Target, alpha-galactosidase: MNTAILSLTFVIDTPCYLCGADPDMLEVGNGGMTYKEYRSHFSIWALIKAPLLIGCDIRNMTAETKEILSNQEVIAVNQDPLGVQGRKVHSNGTDGCQQVWAGPLSGNSLSVVLWNRCMQAATITAEWNVIGLEAGTSVSVRDLWQHEVVLNNAVASFSAQLDAHDCRMYVFTPQAALMGNVM

Starting nanobody (both chains numbered sequentially): QVQLVESGGGLVQAGGSLRLSCAASGSLSNIESMGWYRQAPGKQRELVAVIKSDGTTYYADSVEGRSTISSDNAKNTVYLQLSSLKPEDTAVYYCNAVKLAKDPSGNNREYWGQGTQVTVSS

Here is the predicted structure of the unmutated complex.
Amino acid sequence: MNTAILSLTFVIDTPCYLCGADPDMLEVGNGGMTYKEYRSHFSIWALIKAPLLIGCDIRNMTAETKEILSNQEVIAVNQDPLGVQGRKVHSNGTDGCQQVWAGPLSGNSLSVVLWNRCMQAATITAEWNVIGLEAGTSVSVRDLWQHEVVLNNAVASFSAQLDAHDCRMYVFTPQAALMGNVM
Amino acid sequence: QVQLVESGGGLVQAGGSLRLSCAASGSLSNIESMGWYRQAPGKQRELVAVIKSDGTTYYADSVEGRSTISSDNAKNTVYLQLSSLKPEDTAVYYCNAVKLAKDPSGNNREYWGQGTQVTVSS
């Protein structure tokens, strides 16, 4: 794997398996993609700790582009002090179009992206044994684009329905029954 | 949408056994898992056991080896068999169900029963 480790959030060249050959490919808001595609790319870039370079005029951004590029929860994953690059951990469907990406975060949390690159809506499932959780671990599931906890108790797997070309980005946080009574 | 009714709680002697039942009714399509949680006084609610739609089961360490979760799909009922009961098993036991959203715009939903008290005396 020809991967450079990121040391700064917004200005670092990195190899990206997702993006092909160009380390500067994250250009949300420059045209050529739908809102769902821009959001998906931003989510994956954040998870893999790629530099978040802005390729559009920030003075004239659409409301959707501004929402994507200013999502502080997604940016916090990119900036996580643990600094561990996330990766694709599972794929399914035609040409691997249903994808699960995961990476550890500080505080024993886990970032997870479910990405539907298929041409049709799909159910995508993250299995604990694939993303590095013990099967009996109960987690809360926070959706970083909805800015809320969307399931308080997920065990062994988590599934979501996704439109074509869309993604969901989550932080999974193990429950306090694991001795961490910091809620 | 989904209603969960627990039964089978009560007072039991230490070392005894108990079977809890959770009857589900309403719109039961796309139930992805059902399970049991418990909450003792002054403590946080904790997982006891979960059964997934594919029949796979998971248990908390505190009850592994002395509990069995099972389902009867004909009756839409999930059971928790507890044996070798200890005073620390005293809690309100709650049934939980997770329903997978049908539409891509929706979220999964959790449903809870009202709980059934289990009291283990020495």
């Amino acid at each position: 794997m020809n991967t450079a480790i990121l040391s700064l959030t917004f200005v670092i060249d990195t190899p990206c398996y997702l993006c092909g050959a160009d380390p500067d490919m994250l250009e949300v808001g420059n045209g050529g993609m739908t809102y769902k595609e821009y959001r998906s790319h931003f989510s994956i870039w954040a998870l893999i700790k790629a530099p978040l370079l802005i390729g559009c005029d920030i003075r004239n951004m659409t409301a959707e582009t501004k929402e994507i590029l200013s999502n502080q929860e997604v940016i916090a994953v990119n900036q996580d002090p643990l600094g561990v690059q996330g990766r694709k951990v599972h794929s399914n469907g035609t040409d691997g179009c249903q994808q699960v990406w995961a990476g550890p975060l500080s505080g024993n949390s886990l970032s997870v992206v479910l990405w539907n690159r298929c041409m049709q809506a799909a159910t995508i499932t993250a299995e604990w044994n694939v993303i590095g959780l013990e099967a009996g671990t109960s987690v809360s599931v926070r959706d970083l684009w909805q800015h809320e906890v969307v399931l308080n108790n997920a065990v062994a797997s988590f599934s979501a329905q996704l439109d074509a070309h869309d993604c969901r980005m989550y932080v999974f946080t193990p429950q306090a029954a694991l001795m961490g009574n910091v809620m | 949408q989904v209603q969960l009714v627990e039964s089978g709680g009560g007072l039991v002697q230490a070392g005894g056994s108990l079977r809890l039942s959770c009857a589900a009714s309403g719109s039961l399509s796309n139930i992805e898992s059902m399970g049991w949680y418990r909450q003792a006084p002054g403590k946080q609610r904790e997982l006891v056991a979960v059964i997934k739609s594919d029949g796979t089961t998971y248990y908390a360490d505190s009850v592994e080896g002395r509990s069995t979760i099972s389902s009867d799909n004909a009756k839409n009922t999930v059971y928790l068999q507890l044996s070798s009961l200890k005073p620390e098993d005293t809690a309100v036991y709650y049934c939980n169900a997770v329903k997978l959203a049908k539409d891509p715009s929706g979220n999964n939903r959790e449903y809870w029963g009202q709980g059934t008290q289990v009291t283990v005396s020495s």

All structures and outcomes here come from computational prediction, with no binding measured.

## Round 1

E32T+Y59Q changes E32 in CDR1, which grazes target S157, and Y59 in CDR2, which has no lasting contact. Carrying both, the binder forms a stronger predicted interaction than the starting design and becomes the running best.

T32 has no steady partner, Q59 makes a backbone-to-backbone hydrogen bond with target M179, and binder L100 gains packing against target A160. Either mutation could be responsible.

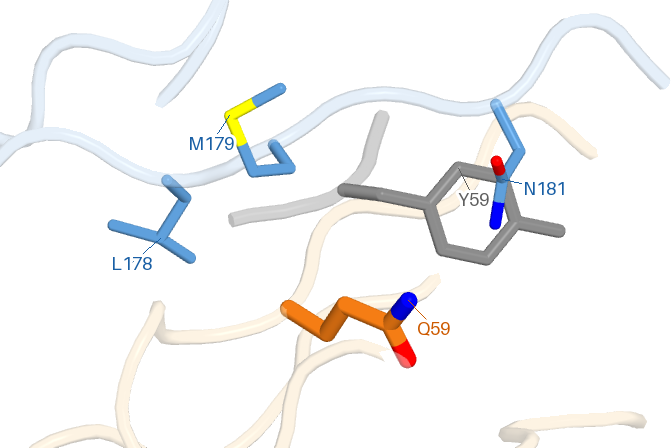
Y59Q, with the old side chain gray, the new one orange and target L178, M179 and N181 blue. Each close-up shows one of several predicted models, with close polar atoms joined by dashes; the text counts only contacts that most of the models share.

## Round 2

N107G removes a CDR3 side chain at a position that hydrogen-bonds to target Q146 and R168 and rests against V150. Predicted affinity turns out far lower, and the mutation is dropped.

No reliable binding pose emerges. Glycine probably gives up useful contacts and loosens the loop.

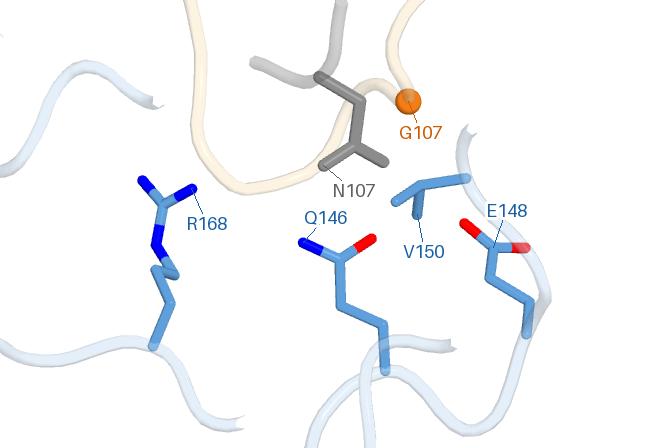
N107G beside target Q146, E148, V150 and R168.

## Round 3

L100I+S105A alters CDR3, where L100 lies against target S159 and A160 and S105 brushes target R168. The modelled interaction suffers badly, so neither mutation is kept.

The variant cannot be placed with confidence. Isoleucine branches closer to the backbone than leucine and may fit poorly, though losing the serine hydroxyl could also matter.

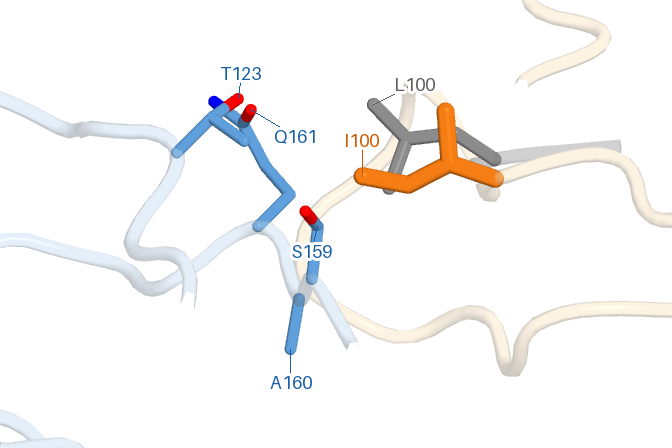
L100I beside target T123, S159, A160 and Q161.

## Round 4

T56F+L100I pairs the same change to L100 with one at CDR2's T56, which just reaches target N181. With both in place, the binder is predicted to fall far short of the running best, which stands.

In a shifted pose, I100 still meets target S159 and A160, while F56 leans on target A156. Binder T57 loses its backbone bond to target N181. The ring may displace CDR2, but L100I, shared with round 3, is also suspect.

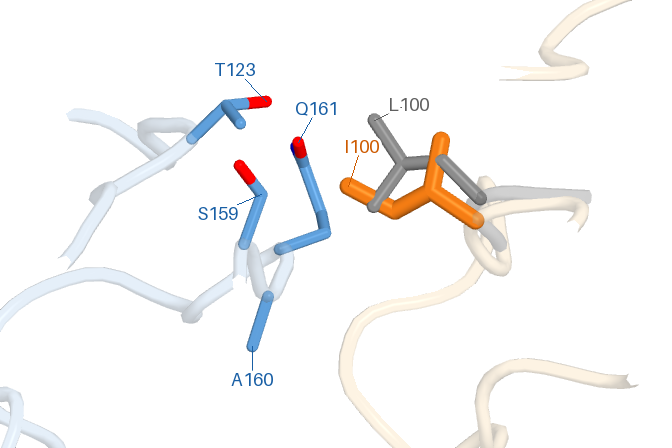
L100I with target T123, S159, A160 and Q161 around it.

## Round 5

T56R puts a long, positive side chain in place of the threonine skimming target N181. Carrying it, the binder forms a stronger computed interaction than the running best and takes its place.

R56 makes a salt bridge with target E127. This charge pair likely outweighs the loss of binder T57's backbone bond and of packing against target L178.

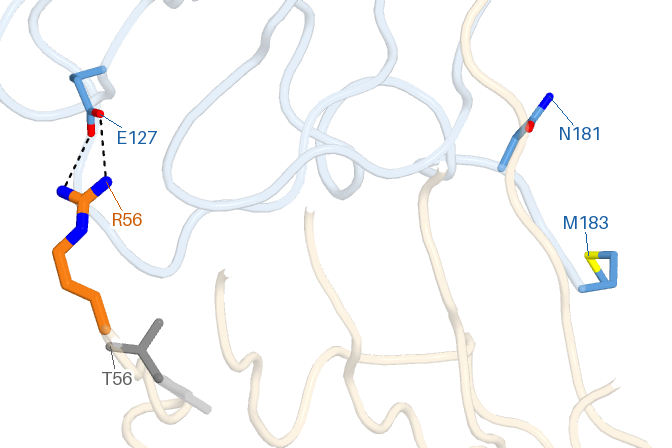
T56R beside target E127, N181 and M183.

## Round 6

V50R+R56K changes CDR2's V50, which sits against target V155, and the arginine paired with target E127. Predicted affinity turns out much lower, and the pair is discarded.

There is no dependable pose to inspect. Lysine keeps the charge with less reach, while arginine at 50 plausibly forces bulk and charge into a hydrophobic contact.

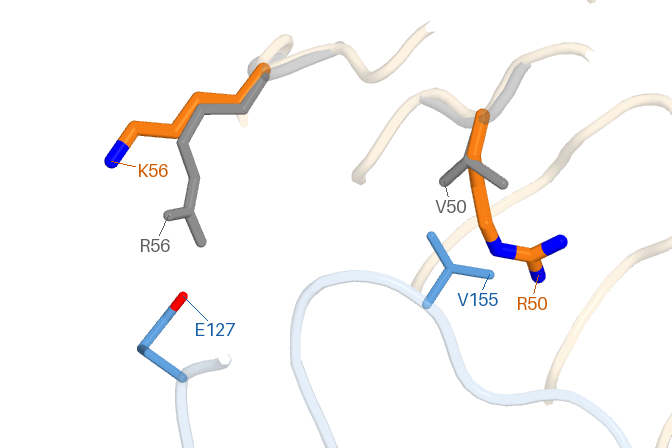
V50R+R56K laid onto the earlier pose, with target E127 and V155.

## Round 7

V50F+N107V replaces the valine against target V155 and the asparagine contacting target Q146, V150 and R168. The predicted interaction suffers heavily, leaving the running best unchanged.

The binder's placement is uncertain. Phenylalanine may be too large for position 50, and valine's side chain cannot hydrogen-bond at 107.

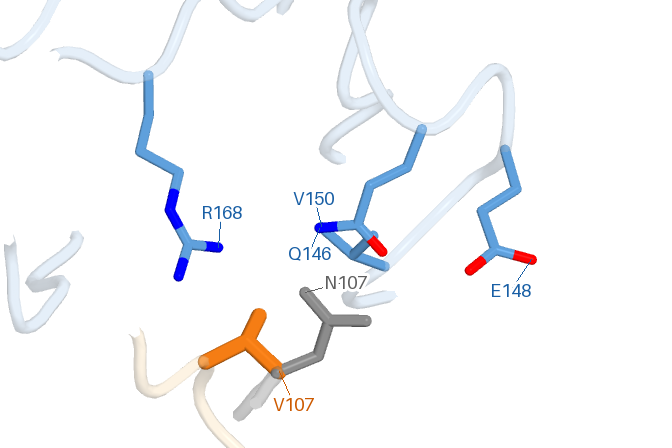
N107V laid onto the earlier pose, with target Q146, V150 and R168.

## Round 8

V50L+R56V enlarges the residue touching target V155 and removes the charge facing target E127. With these in place, the binder is expected to underperform the running best, and is set aside.

The pose shifts, with L50 still against target V155 and V56 only grazing target N181. The missing salt bridge is a likely cause, although leucine may contribute.

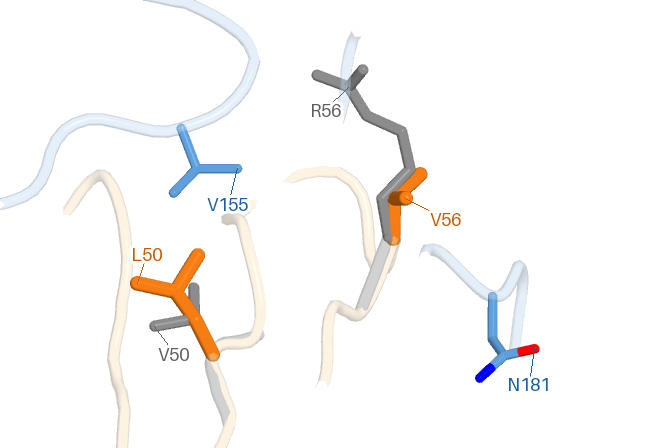
V50L+R56V near target V155 and N181, with the old binder laid onto the new pose.

## Round 9

L100Y+A101G changes CDR3 neighbors: L100 lies on target S159 and A160, and A101 lightly touches target Q161. Computed affinity turns out far lower, and neither mutation is retained.

No trustworthy pose results. Tyrosine could crowd the target strand, or glycine could leave the loop too flexible.

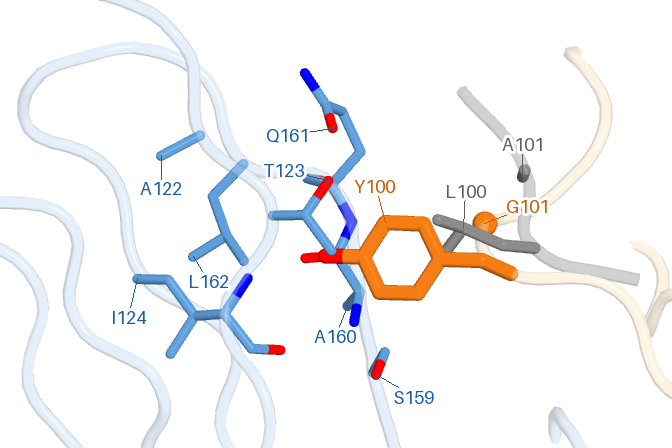
L100Y+A101G laid onto the earlier pose, with target T123, S159, A160 and Q161.

## Round 10

Q59Y+P104S restores tyrosine at CDR2's Q59, which by now lacks a steady contact. It also replaces CDR3's P104, which rests on target Q161, L162 and D163 and bonds through its backbone to target R168. The modelled interaction benefits, and this variant becomes the running best.

Y59 pairs backbones with target M179 and lies against N181. S104 keeps only the bond to target R168. As the pose shifts, binder L47, L100 and S105 gain contacts with target L178, T123 and Q146 respectively, while binder G106 and N107 lose their bonds to R168. Tyrosine packing, a more pliable CDR3 or both may explain the gain.

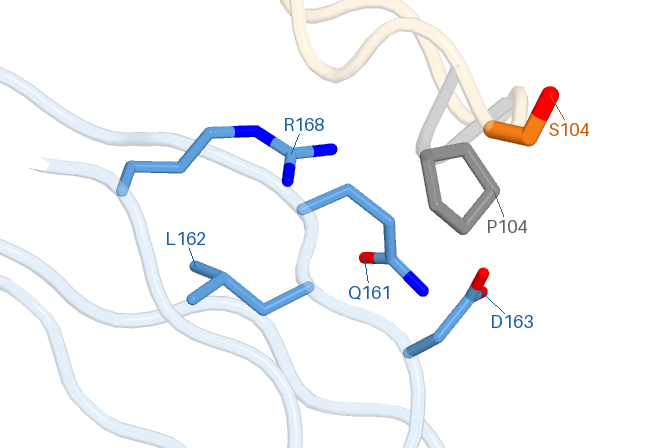
P104S beside target Q161, L162, D163 and R168.

## Round 11

V50P+Y58N alters CDR2, where V50 now only brushes target V155 and L178, and Y58 spreads across target A135, G136, V155, A156, L178 and G180. With both in place, the binder is predicted to trail the running best by a wide margin, and is dropped.

Its pose is unresolved. Asparagine probably cannot cover the ring's largely nonpolar patch, and proline may distort the binder's strand.

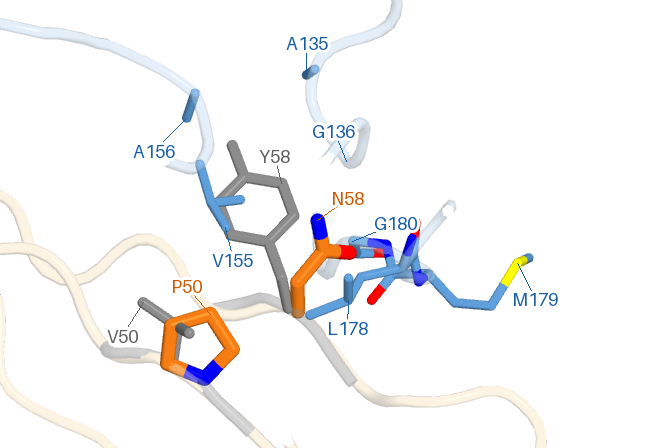
V50P+Y58N laid onto the earlier pose, with target A135, V155, A156 and L178.

## Round 12

R56K+N107F changes the partner of target E127 and the asparagine that bonds to target Q146 and touches V150. Predicted affinity turns out much lower, so the running best stays.

The binder shifts, and K56 finds no stable partner. F107 lies against target Q146, E148 and V150 without the hydrogen bond. Losing either polar interaction could account for the drop.

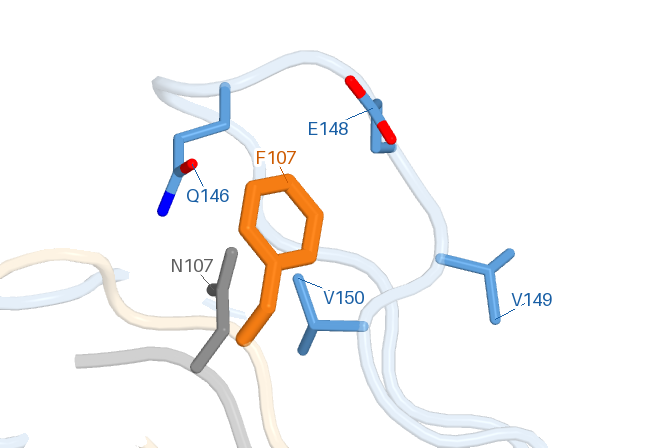
N107F beside target Q146, E148, V149 and V150.

## Round 13

S105N changes a CDR3 serine whose backbone bonds to target Q146 and R168. The computed interaction is essentially unaffected, and serine is kept.

N105 holds only the bond to target Q146. Contact through the backbone may explain why another small polar side chain is tolerated.

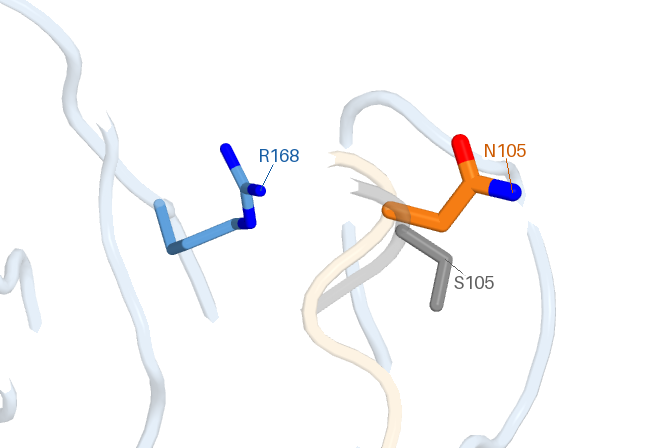
S105N beside target R168.

## Round 14

K52Y+Y59H alters CDR2. K52 hydrogen-bonds to the backbone of target V155 and S157 and to the S157 side chain, and touches A156; Y59 contacts target M179 and N181. With these mutations, the binder is expected to underperform the running best severely, and neither is carried forward.

No convincing pose is found. Tyrosine is unlikely to reproduce lysine's hydrogen bonds, though histidine's share cannot be separated.

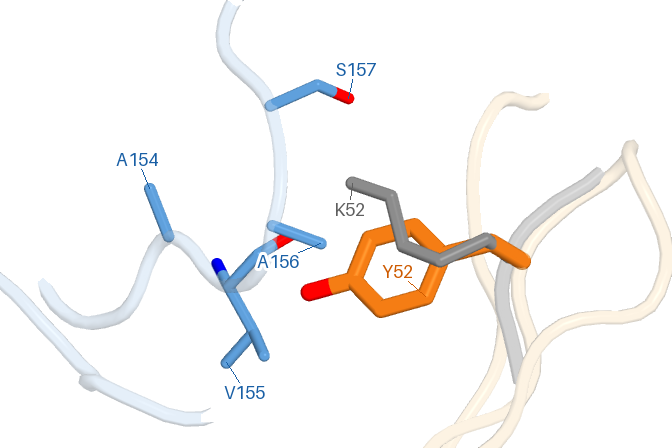
K52Y laid onto the earlier pose, with target V155, A156 and S157.

## Round 15

R56Y swaps the arginine paired with target E127 for an uncharged ring. Carrying it, the binder forms a far weaker predicted interaction than the running best, so arginine stays.

Y56 settles on target A156 in a shifted pose, and binder Y58 loses that contact, while binder L47 leaves target L178. The ring probably both costs the salt bridge and disturbs nearby packing.

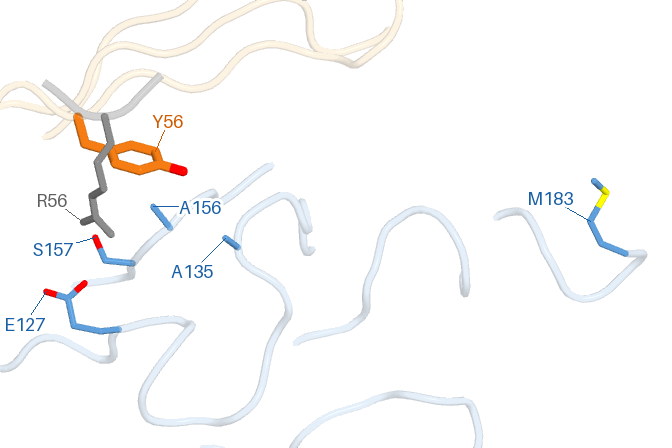
R56Y beside target E127, A135, A156 and S157.

## The final design

The overall best comes from round 10. It carries E32T+T56R+P104S, with Y59 restored, has a confidently modelled interface and is predicted to bind far better than the start.

Final sequence: QVQLVESGGGLVQAGGSLRLSCAASGSLSNITSMGWYRQAPGKQRELVAVIKSDGRTYYADSVEGRSTISSDNAKNTVYLQLSSLKPEDTAVYYCNAVKLAKDSSGNNREYWGQGTQVTVSS

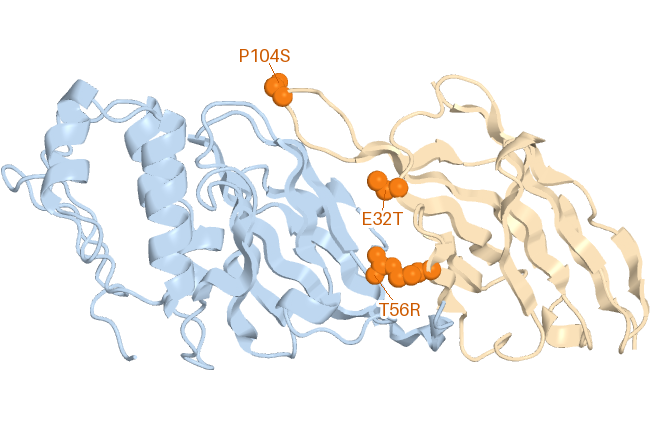
The final complex, with the target pale blue, the binder pale orange and side chains differing from the start as orange spheres.

The predictions favor a binder that engages this target through both CDR2 and CDR3. The clearest preference, supported by single mutations, is arginine at 56 opposite target E127. Paired mutations suggest keeping lysine at 52 for hydrogen bonds to target V155 and S157, and tyrosine at 58 for the adjacent nonpolar patch. Binder Y59 adds a backbone bond to target M179.

In CDR3, the predictions favor asparagine at 107 facing target Q146 and, less certainly, leucine at 100 against target S159 and A160. Positions 104 and 105 bond through their backbones and accept small polar residues. The results argue against aromatic rings at 56 and glycine at 107. On evidence from pairs alone, they also discourage hydrophobic residues at 107, lysine at 56, and larger side chains or proline in place of binder V50.